The site poses a mixed chemical problem: a binder must cover exposed leucine and proline side chains while accommodating the polar and charged groups around them. The target is an Lrp/AsnC family transcriptional regulator from Lentisphaerota, and the binder is a helical, 68-residue minibinder.

Target: MDDVDRKILQLLQQNSRITNLKLAQAVHLAPSAVLKRVRSLERTGVISGYTARLNHRRLGLDLTVLIDIETSEKPGVMSIGGKMAAFPEVCDVYDVSGYSDYIIKVVVRDTEALNDLISRLGRIPGVLRTRTSLVMRTIKNEISPEPMP

Starting binder: DPIERFRARARAFRALIESGEMSAEEAMEFLMDFAQEIFRENEDDDELWRRVLRILDDASEEFERVEQ

Predicted complex (target, then binder):
């Protein structure tokens, strides 16, 4: 991956709706050359997908919460992680090292919805303990870091 | 036949440039979008990709020539 590929990735991170022509102009390549590079980045999995970013507050989802999950799962078993990932309120599920087995990020409407979610998580067999941290403010939440040399 | 569809689209845009109804820049933007559409439908066909990309570069040169 060269400096031209890194610039393509940066432009796509800023606005994935940039047209192929504008992308080619920005990196000073012929049309075929930019399409070839984008295909290569997609085909090799460097670009893993394209998604929309949603404004949770405009959807009425006012609370972002991180939840530490302790489980009775044996090492290498991730059945509880899969069950939590199926909850629509759950945005991220991380199998972590350290004292808890998972950290999940959830977005919910209000404290009543949060209590309901915590109760449903607690009913999953093998969940031993949950510990919540309310996100007071999101300063930065980029999906990926900038592609660096 | 995706190659014939692509060539036909390039010929149509060339005609619109000649008539003054479309700029070369507009034509290239549309043609590159159409190329991506073909690629999406045929992701694993490397020969098709090479042929479409070759036609695209030829069209780029031709569109600028015709506009001038």
């Amino acid at each position: 991956m060269d400096d031209v590929d890194r610039k393509i990735l940066q432009l796509l991170q800023q606005n994935s709706r940039i047209t192929n022509l504008k992308l080619a102009q920005a990196v000073h390549l012929a049309p075929s050359a930019v399409l070839k590079r984008v295909r290569s980045l997609e085909r090799t999995g460097v670009i893993s997908g394209y998604t929309a970013r949603l404004n949770h507050r405009r959807l009425g989802l006012d609370l972002t919460v991180l939840i530490d999950i302790e489980t009775s799962e044996k090492p290498g078993v991730m059945s509880i992680g899969g069950k939590m990932a199926a909850f629509p309120e759950v945005c991220d599920v991380y199998d972590v090292s350290g004292y808890s087995d998972y950290i999940i990020k959830v977005v919910v409407r209000d404290t009543e919805a949060l209590n309901d979610l915590i109760s449903r998580l607690g009913r999953i067999p093998g969940v031993l303990r949950t510990r919540t941290s309310l996100v007071m403010r999101t300063i930065k939440n980029e999906i990926s870091p900038e592609p660096m040399p | 036949d995706p190659i014939e569809r692509f060539r036909a689209r390039a010929r149509a845009f060339r005609a619109l440039i000649e008539s003054g109804e479309m700029s070369a820049e507009e034509a290239m933007e549309f043609l590159m979008d159409f190329a991506q559409e073909i690629f999406r439908e045929n992701e694993d066909d490397d020969e098709l990709w090479r042929r479409v990309l070759r036609i695209l570069d030829d069209a780029s040169e031709e569109f600028e020539r015709v506009e001038q």

All outcomes rest on computed structures, and nothing is measured. Every edit is to the binder and is judged against the baseline, the best design so far.

Trial 1. Glutamate 25 hydrogen-bonds to target Gln25, glutamate 29 touches target Thr19 and Leu21, and aspartate 45 has no steady partner. Is changing them to methionine, aspartate and leucine, respectively, beneficial, detrimental or neutral?

Prediction: Neutral, so the baseline stays. Met25 trades the hydrogen bond for contact with target Leu21, while Asp29 keeps both partners, suggesting a shorter acid suffices.

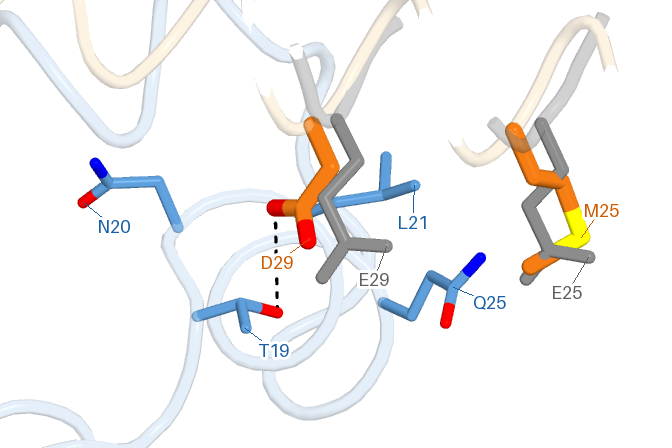
Glutamate 29 to aspartate and glutamate 25 to methionine near target Thr19, Leu21 and Gln25, with old side chains gray, new ones orange and target residues blue. In every panel, a dashed line is a polar contact in that particular model; the discussion ignores those that don't recur across predictions.

Trial 2. Glutamine 36 lies against target Leu35, and leucine 56 against target Pro31. With glutamine 36 to glycine and leucine 56 to tyrosine, is binding better, worse or the same?

Prediction: Worse, with no reliable placement on the target. Glycine may loosen the helix and uncover Leu35, or tyrosine may crowd Pro31.

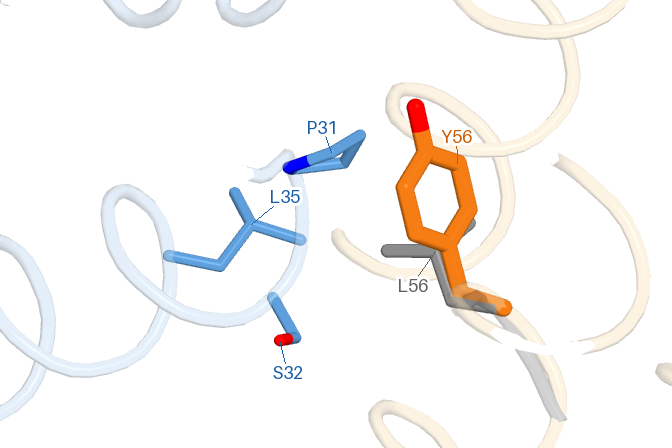
Leucine 56 to tyrosine, overlaid on the earlier pose, near target Pro31, Ser32 and Leu35.

Trial 3. Glutamates 25 and 29 hydrogen-bond to target Gln25 and Thr19, and glutamine 36 meets target Leu35. Does changing them to glutamine, leucine and phenylalanine, respectively, affect binding?

Prediction: It seems to: binding weakens, and the arrangement becomes uncertain. Leucine cannot hydrogen-bond to Thr19, which is one possible cause.

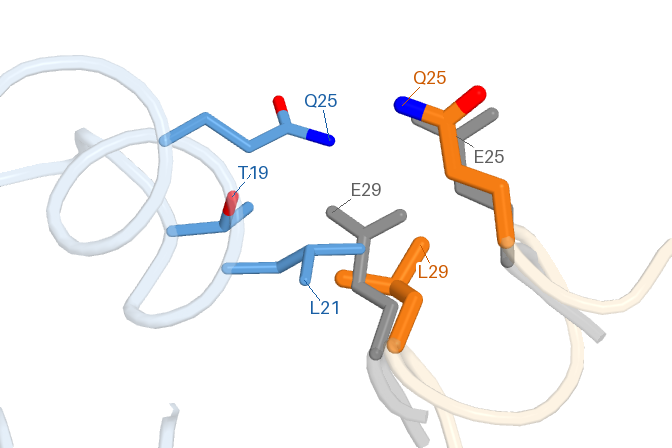
Glutamate 29 to leucine and glutamate 25 to glutamine near target Thr19, Leu21 and Gln25.

Trial 4. Methionine 32 spans target Asn20, Leu21, Pro31 and Leu35, aspartate 33 grazes Asn20, and aspartate 57 hydrogen-bonds to target Ser32. If only improvements qualify, does a variant with threonines at 32 and 33 and glutamine at 57?

Prediction: It doesn't; binding goes down, and no clear pose emerges. Short, branched threonine probably cannot match methionine's reach.

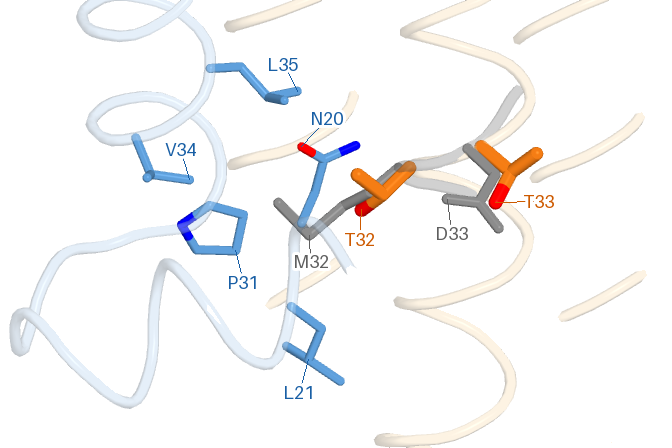
Methionine 32 and aspartate 33 to threonine, overlaid on the earlier pose, near target Asn20, Leu21, Pro31 and Leu35.

Trial 5. Glutamate 43 bonds through its backbone to target Arg39, leucine 53 touches target Ser32, Leu35 and Lys36, and leucine 56 meets target Pro31. Which label fits changing them to aspartate, arginine and isoleucine, respectively: beneficial, detrimental or neutral?

Prediction: Detrimental, with the docking unresolved. Arginine's positive charge beside target Lys36 is a plausible culprit.

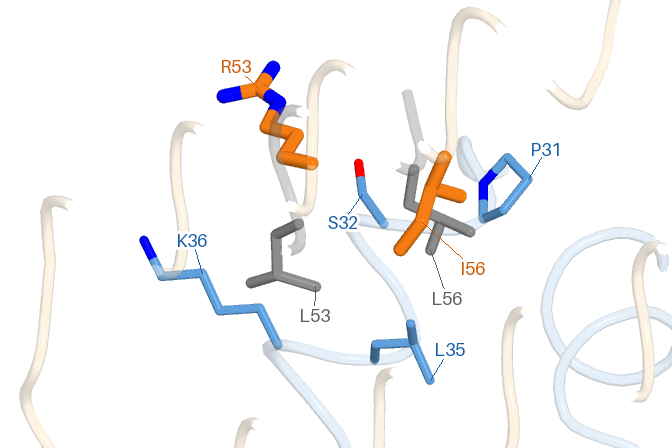
Leucine 53 to arginine and leucine 56 to isoleucine near target Pro31, Leu35 and Lys36.

Trial 6. Glutamine 36 rests on target Leu35. Is glutamine 36 to methionine better, worse or the same?

Prediction: Far better, and it becomes the baseline. Met36 still touches Leu35, and its flexible, nonpolar chain likely suits leucine better than an amide does. Binder Glu29 and Arg40 gain salt bridges to target Lys22 and Glu42, respectively.

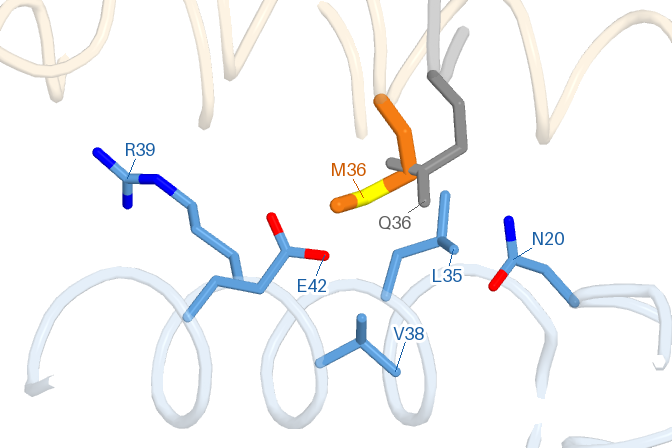
Glutamine 36 to methionine near target Leu35, Val38 and Arg39.

Trial 7. Phenylalanine 39 leans on target Arg39, which also bonds to the backbone of glutamate 43. Do phenylalanine 39 to alanine and glutamate 43 to proline affect binding?

Prediction: They seem to: binding improves, and both carry forward. Ala39 keeps the contact, Met36 now reaches target Arg39, and Pro43's backbone bonds to target Arg39 and Arg43. Alanine may make room, or proline may steady the loop.

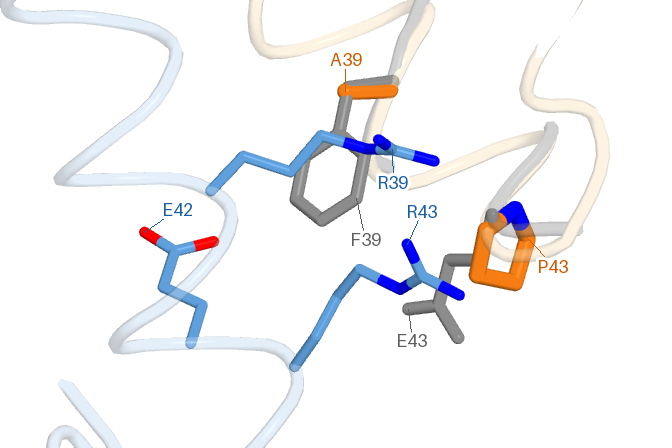
Glutamate 43 to proline and phenylalanine 39 to alanine near target Arg39 and Arg43.

Trial 8. Glutamate 29 hydrogen-bonds to target Thr19, arginine 40 pairs with target Glu42, and aspartate 46 with target Arg39 and Arg43. Does changing them to phenylalanine, leucine and glutamate, respectively, qualify as an improvement?

Prediction: It doesn't; binding drops sharply, leaving no dependable pose. Losing two polar partnerships at once may be responsible.

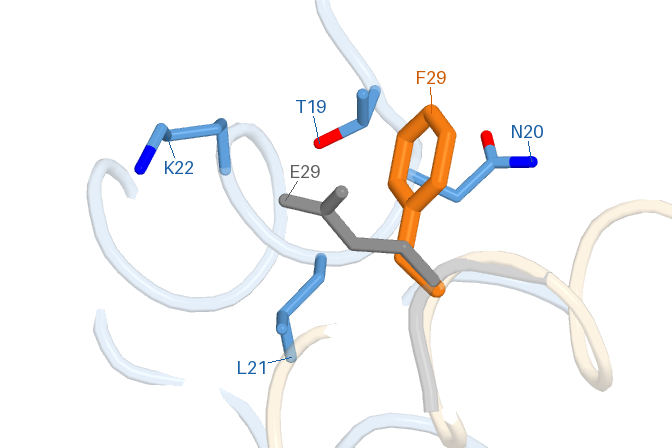
Glutamate 29 to phenylalanine, overlaid on the earlier pose, near target Thr19, Leu21 and Lys22.

Trial 9. Arginine 40 pairs with target Glu42, tryptophan 49 covers target Leu35 and Arg39, and leucine 53 touches target Ser32, Leu35 and Lys36. Is changing them to tyrosine, glutamate and glycine, respectively, beneficial, detrimental or neutral?

Prediction: Neutral, so the baseline stands. Glu49 and Gly53 only brush the target, but Tyr40 lies against target Arg39 and hydrogen-bonds to Glu42, perhaps compensating.

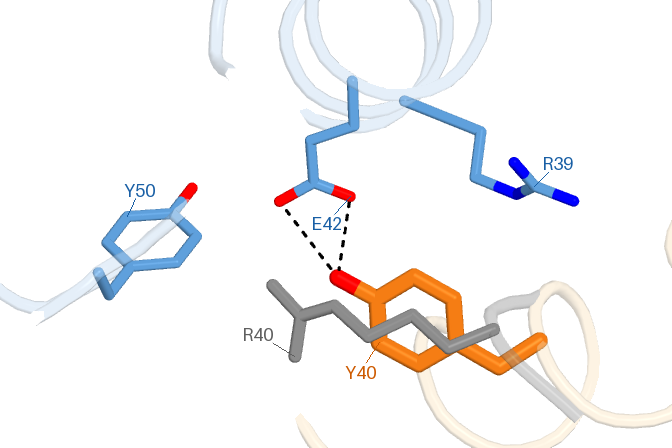
Arginine 40 to tyrosine near target Arg39, Glu42 and Tyr50.

Trial 10. Glutamate 25 now touches target Leu21, aspartate 44 grazes target Arg43, and leucine 56 meets target Pro31. With proline, tyrosine and phenylalanine in their respective places, is binding better, worse or the same?

Prediction: Worse. Tyr44 settles against Arg43, and Phe56 spreads across target Pro31, Ser32 and Leu35. However, Pro25 nearly leaves Leu21, and hydrogen bonds to target Asn20 and Arg43 vanish, possibly outweighing the added packing.

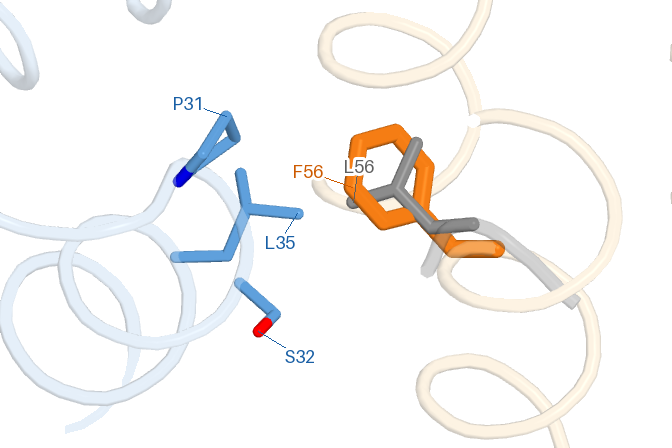
Leucine 56 to phenylalanine near target Pro31, Ser32 and Leu35.

Trial 11. Glutamate 25 touches target Leu21, and methionine 32 spans target Asn20, Leu21, Pro31 and Leu35. Does changing both to leucine affect binding?

Prediction: It seems to: binding weakens greatly. Both keep their partners, though binder Met36 loses target Arg39 and binder Leu56 loses Pro31. The contacts explain little. Since nonpolar methionine was tolerated at 25, suspicion falls on branching at 32.

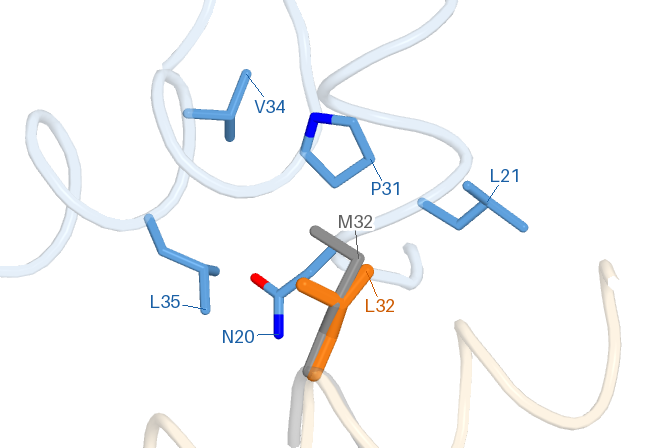
Methionine 32 to leucine near target Asn20, Leu21, Pro31 and Leu35.

Trial 12. Tryptophan 49 covers target Leu35 and Arg39, and leucine 56 meets target Pro31. Do tryptophan 49 to leucine and leucine 56 to phenylalanine qualify as an improvement?

Prediction: They don't; binding falls steeply, and the placement is unreliable. Phe56 docked in trial 10 and tryptophan was dispensable in trial 9, so the combination may be at fault.

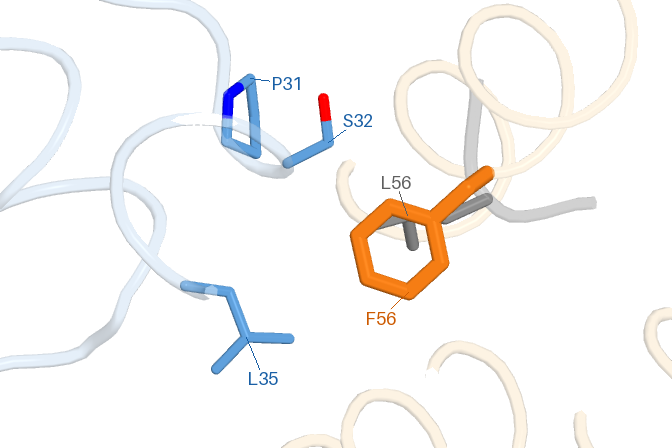
Leucine 56 to phenylalanine beside target Pro31, Ser32 and Leu35.

Trial 13. Methionine 32 spans target Asn20, Leu21, Pro31 and Leu35, while leucine 53 touches target Ser32, Leu35 and Lys36. Are methionine 32 to alanine and leucine 53 to phenylalanine beneficial, detrimental or neutral?

Prediction: Strongly detrimental, with no settled pose. Alanine probably leaves a central gap, and phenylalanine may add crowding.

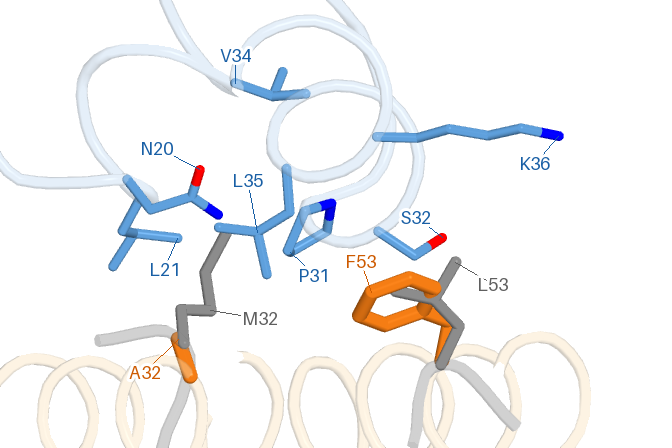
Methionine 32 to alanine and leucine 53 to phenylalanine near target Leu21, Pro31, Leu35 and Lys36.

Trial 14. Arginine 9, arginine 50 and serine 60 have no steady target partners. With leucine, glutamate and histidine in their respective places, is binding better, worse or the same?

Prediction: Better, and all three join the baseline. His60 rests on target Pro31, Glu50 grazes target Lys36, and Leu9 makes no lasting contact. Extra cover for the proline and less positive charge near a basic surface could both help.

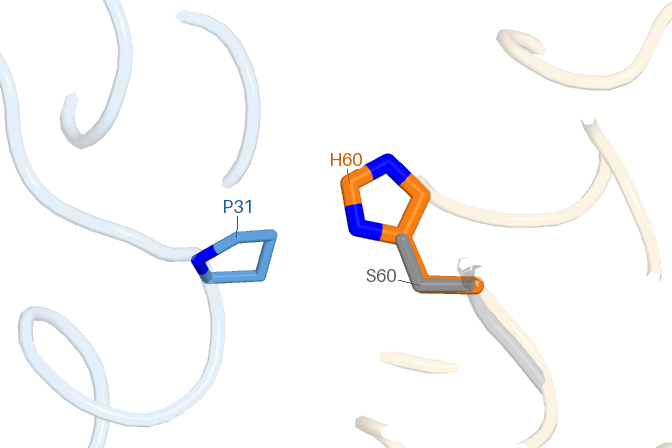
Serine 60 to histidine beside target Pro31.

Trial 15. Alanine 39 touches target Arg39, which aspartate 45 just brushes. Do alanine 39 to methionine and aspartate 45 to asparagine affect binding?

Prediction: They seem to: binding weakens. Neither new residue holds a target contact. Methionine may fit poorly, or the lost negative charge may matter.

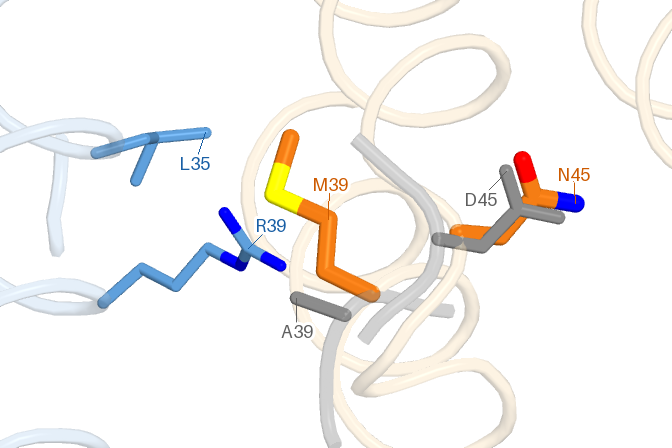
Alanine 39 to methionine and aspartate 45 to asparagine near target Leu35 and Arg39.

Trial 16. Tryptophan 49 covers target Leu35 and Arg39, while asparagine 42 and arginine 51 lack steady partners. Does changing them to phenylalanine, histidine and glutamine, respectively, qualify as an improvement?

Prediction: It doesn't; binding is about flat, and the baseline stays. Phe49 keeps both contacts and adds target Lys36, suggesting a smaller ring serves. His42 only grazes target Arg39, and Gln51 stays clear.

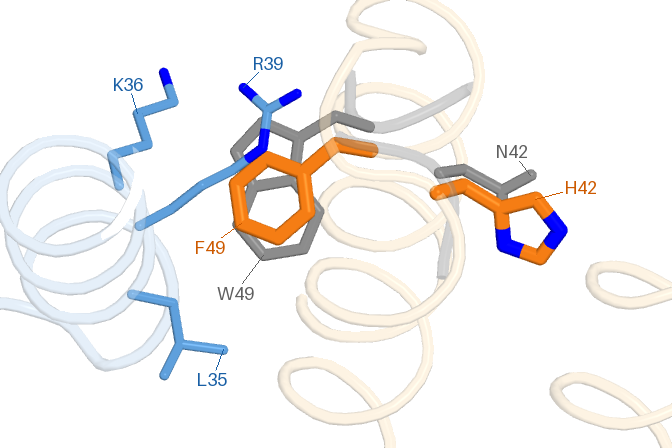
Tryptophan 49 to phenylalanine and asparagine 42 to histidine near target Leu35, Lys36 and Arg39.

The best design comes from trial 14 and is predicted to bind far better than the start. It carries Leu9, Met36, Ala39, Pro43, Glu50 and His60.

Final binder: DPIERFRALARAFRALIESGEMSAEEAMEFLMDFAMEIARENPDDDELWERVLRILDDAHEEFERVEQ

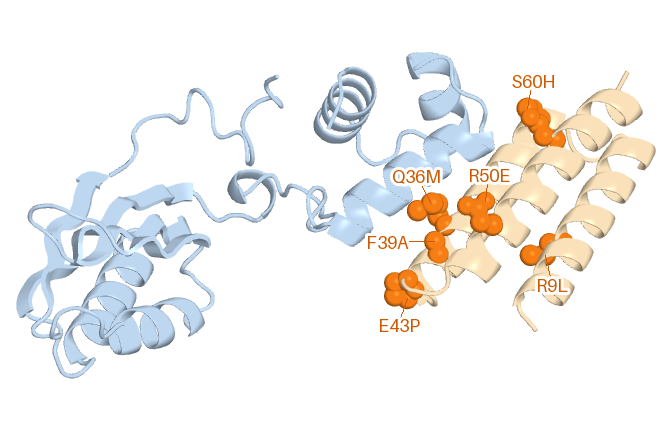
The final complex, with the target pale blue, the binder pale orange and side chains changed from the start as orange spheres.

The predictions favor a nonpolar center, with binder Met32 and Met36 covering target Leu21, Pro31, Leu35 and Val38, and binder Leu56 and His60 meeting Pro31. Only Met36 is tested alone. Around that center, they favor binder acids at 29, 33 and 57 for target Thr19, Asn20 and Ser32, and at 44 and 46 for the target's arginines. Small Ala39 with loop Pro43 suits target Arg39, while binder position 40 takes a hydrogen-bond donor for target Glu42. Either tryptophan or phenylalanine serves at 49.

Judging from combined edits, the changes to avoid are shortening or branching Met32, putting a nonpolar residue at 29, placing an aromatic ring at 56, and adding positive charge near target Lys36.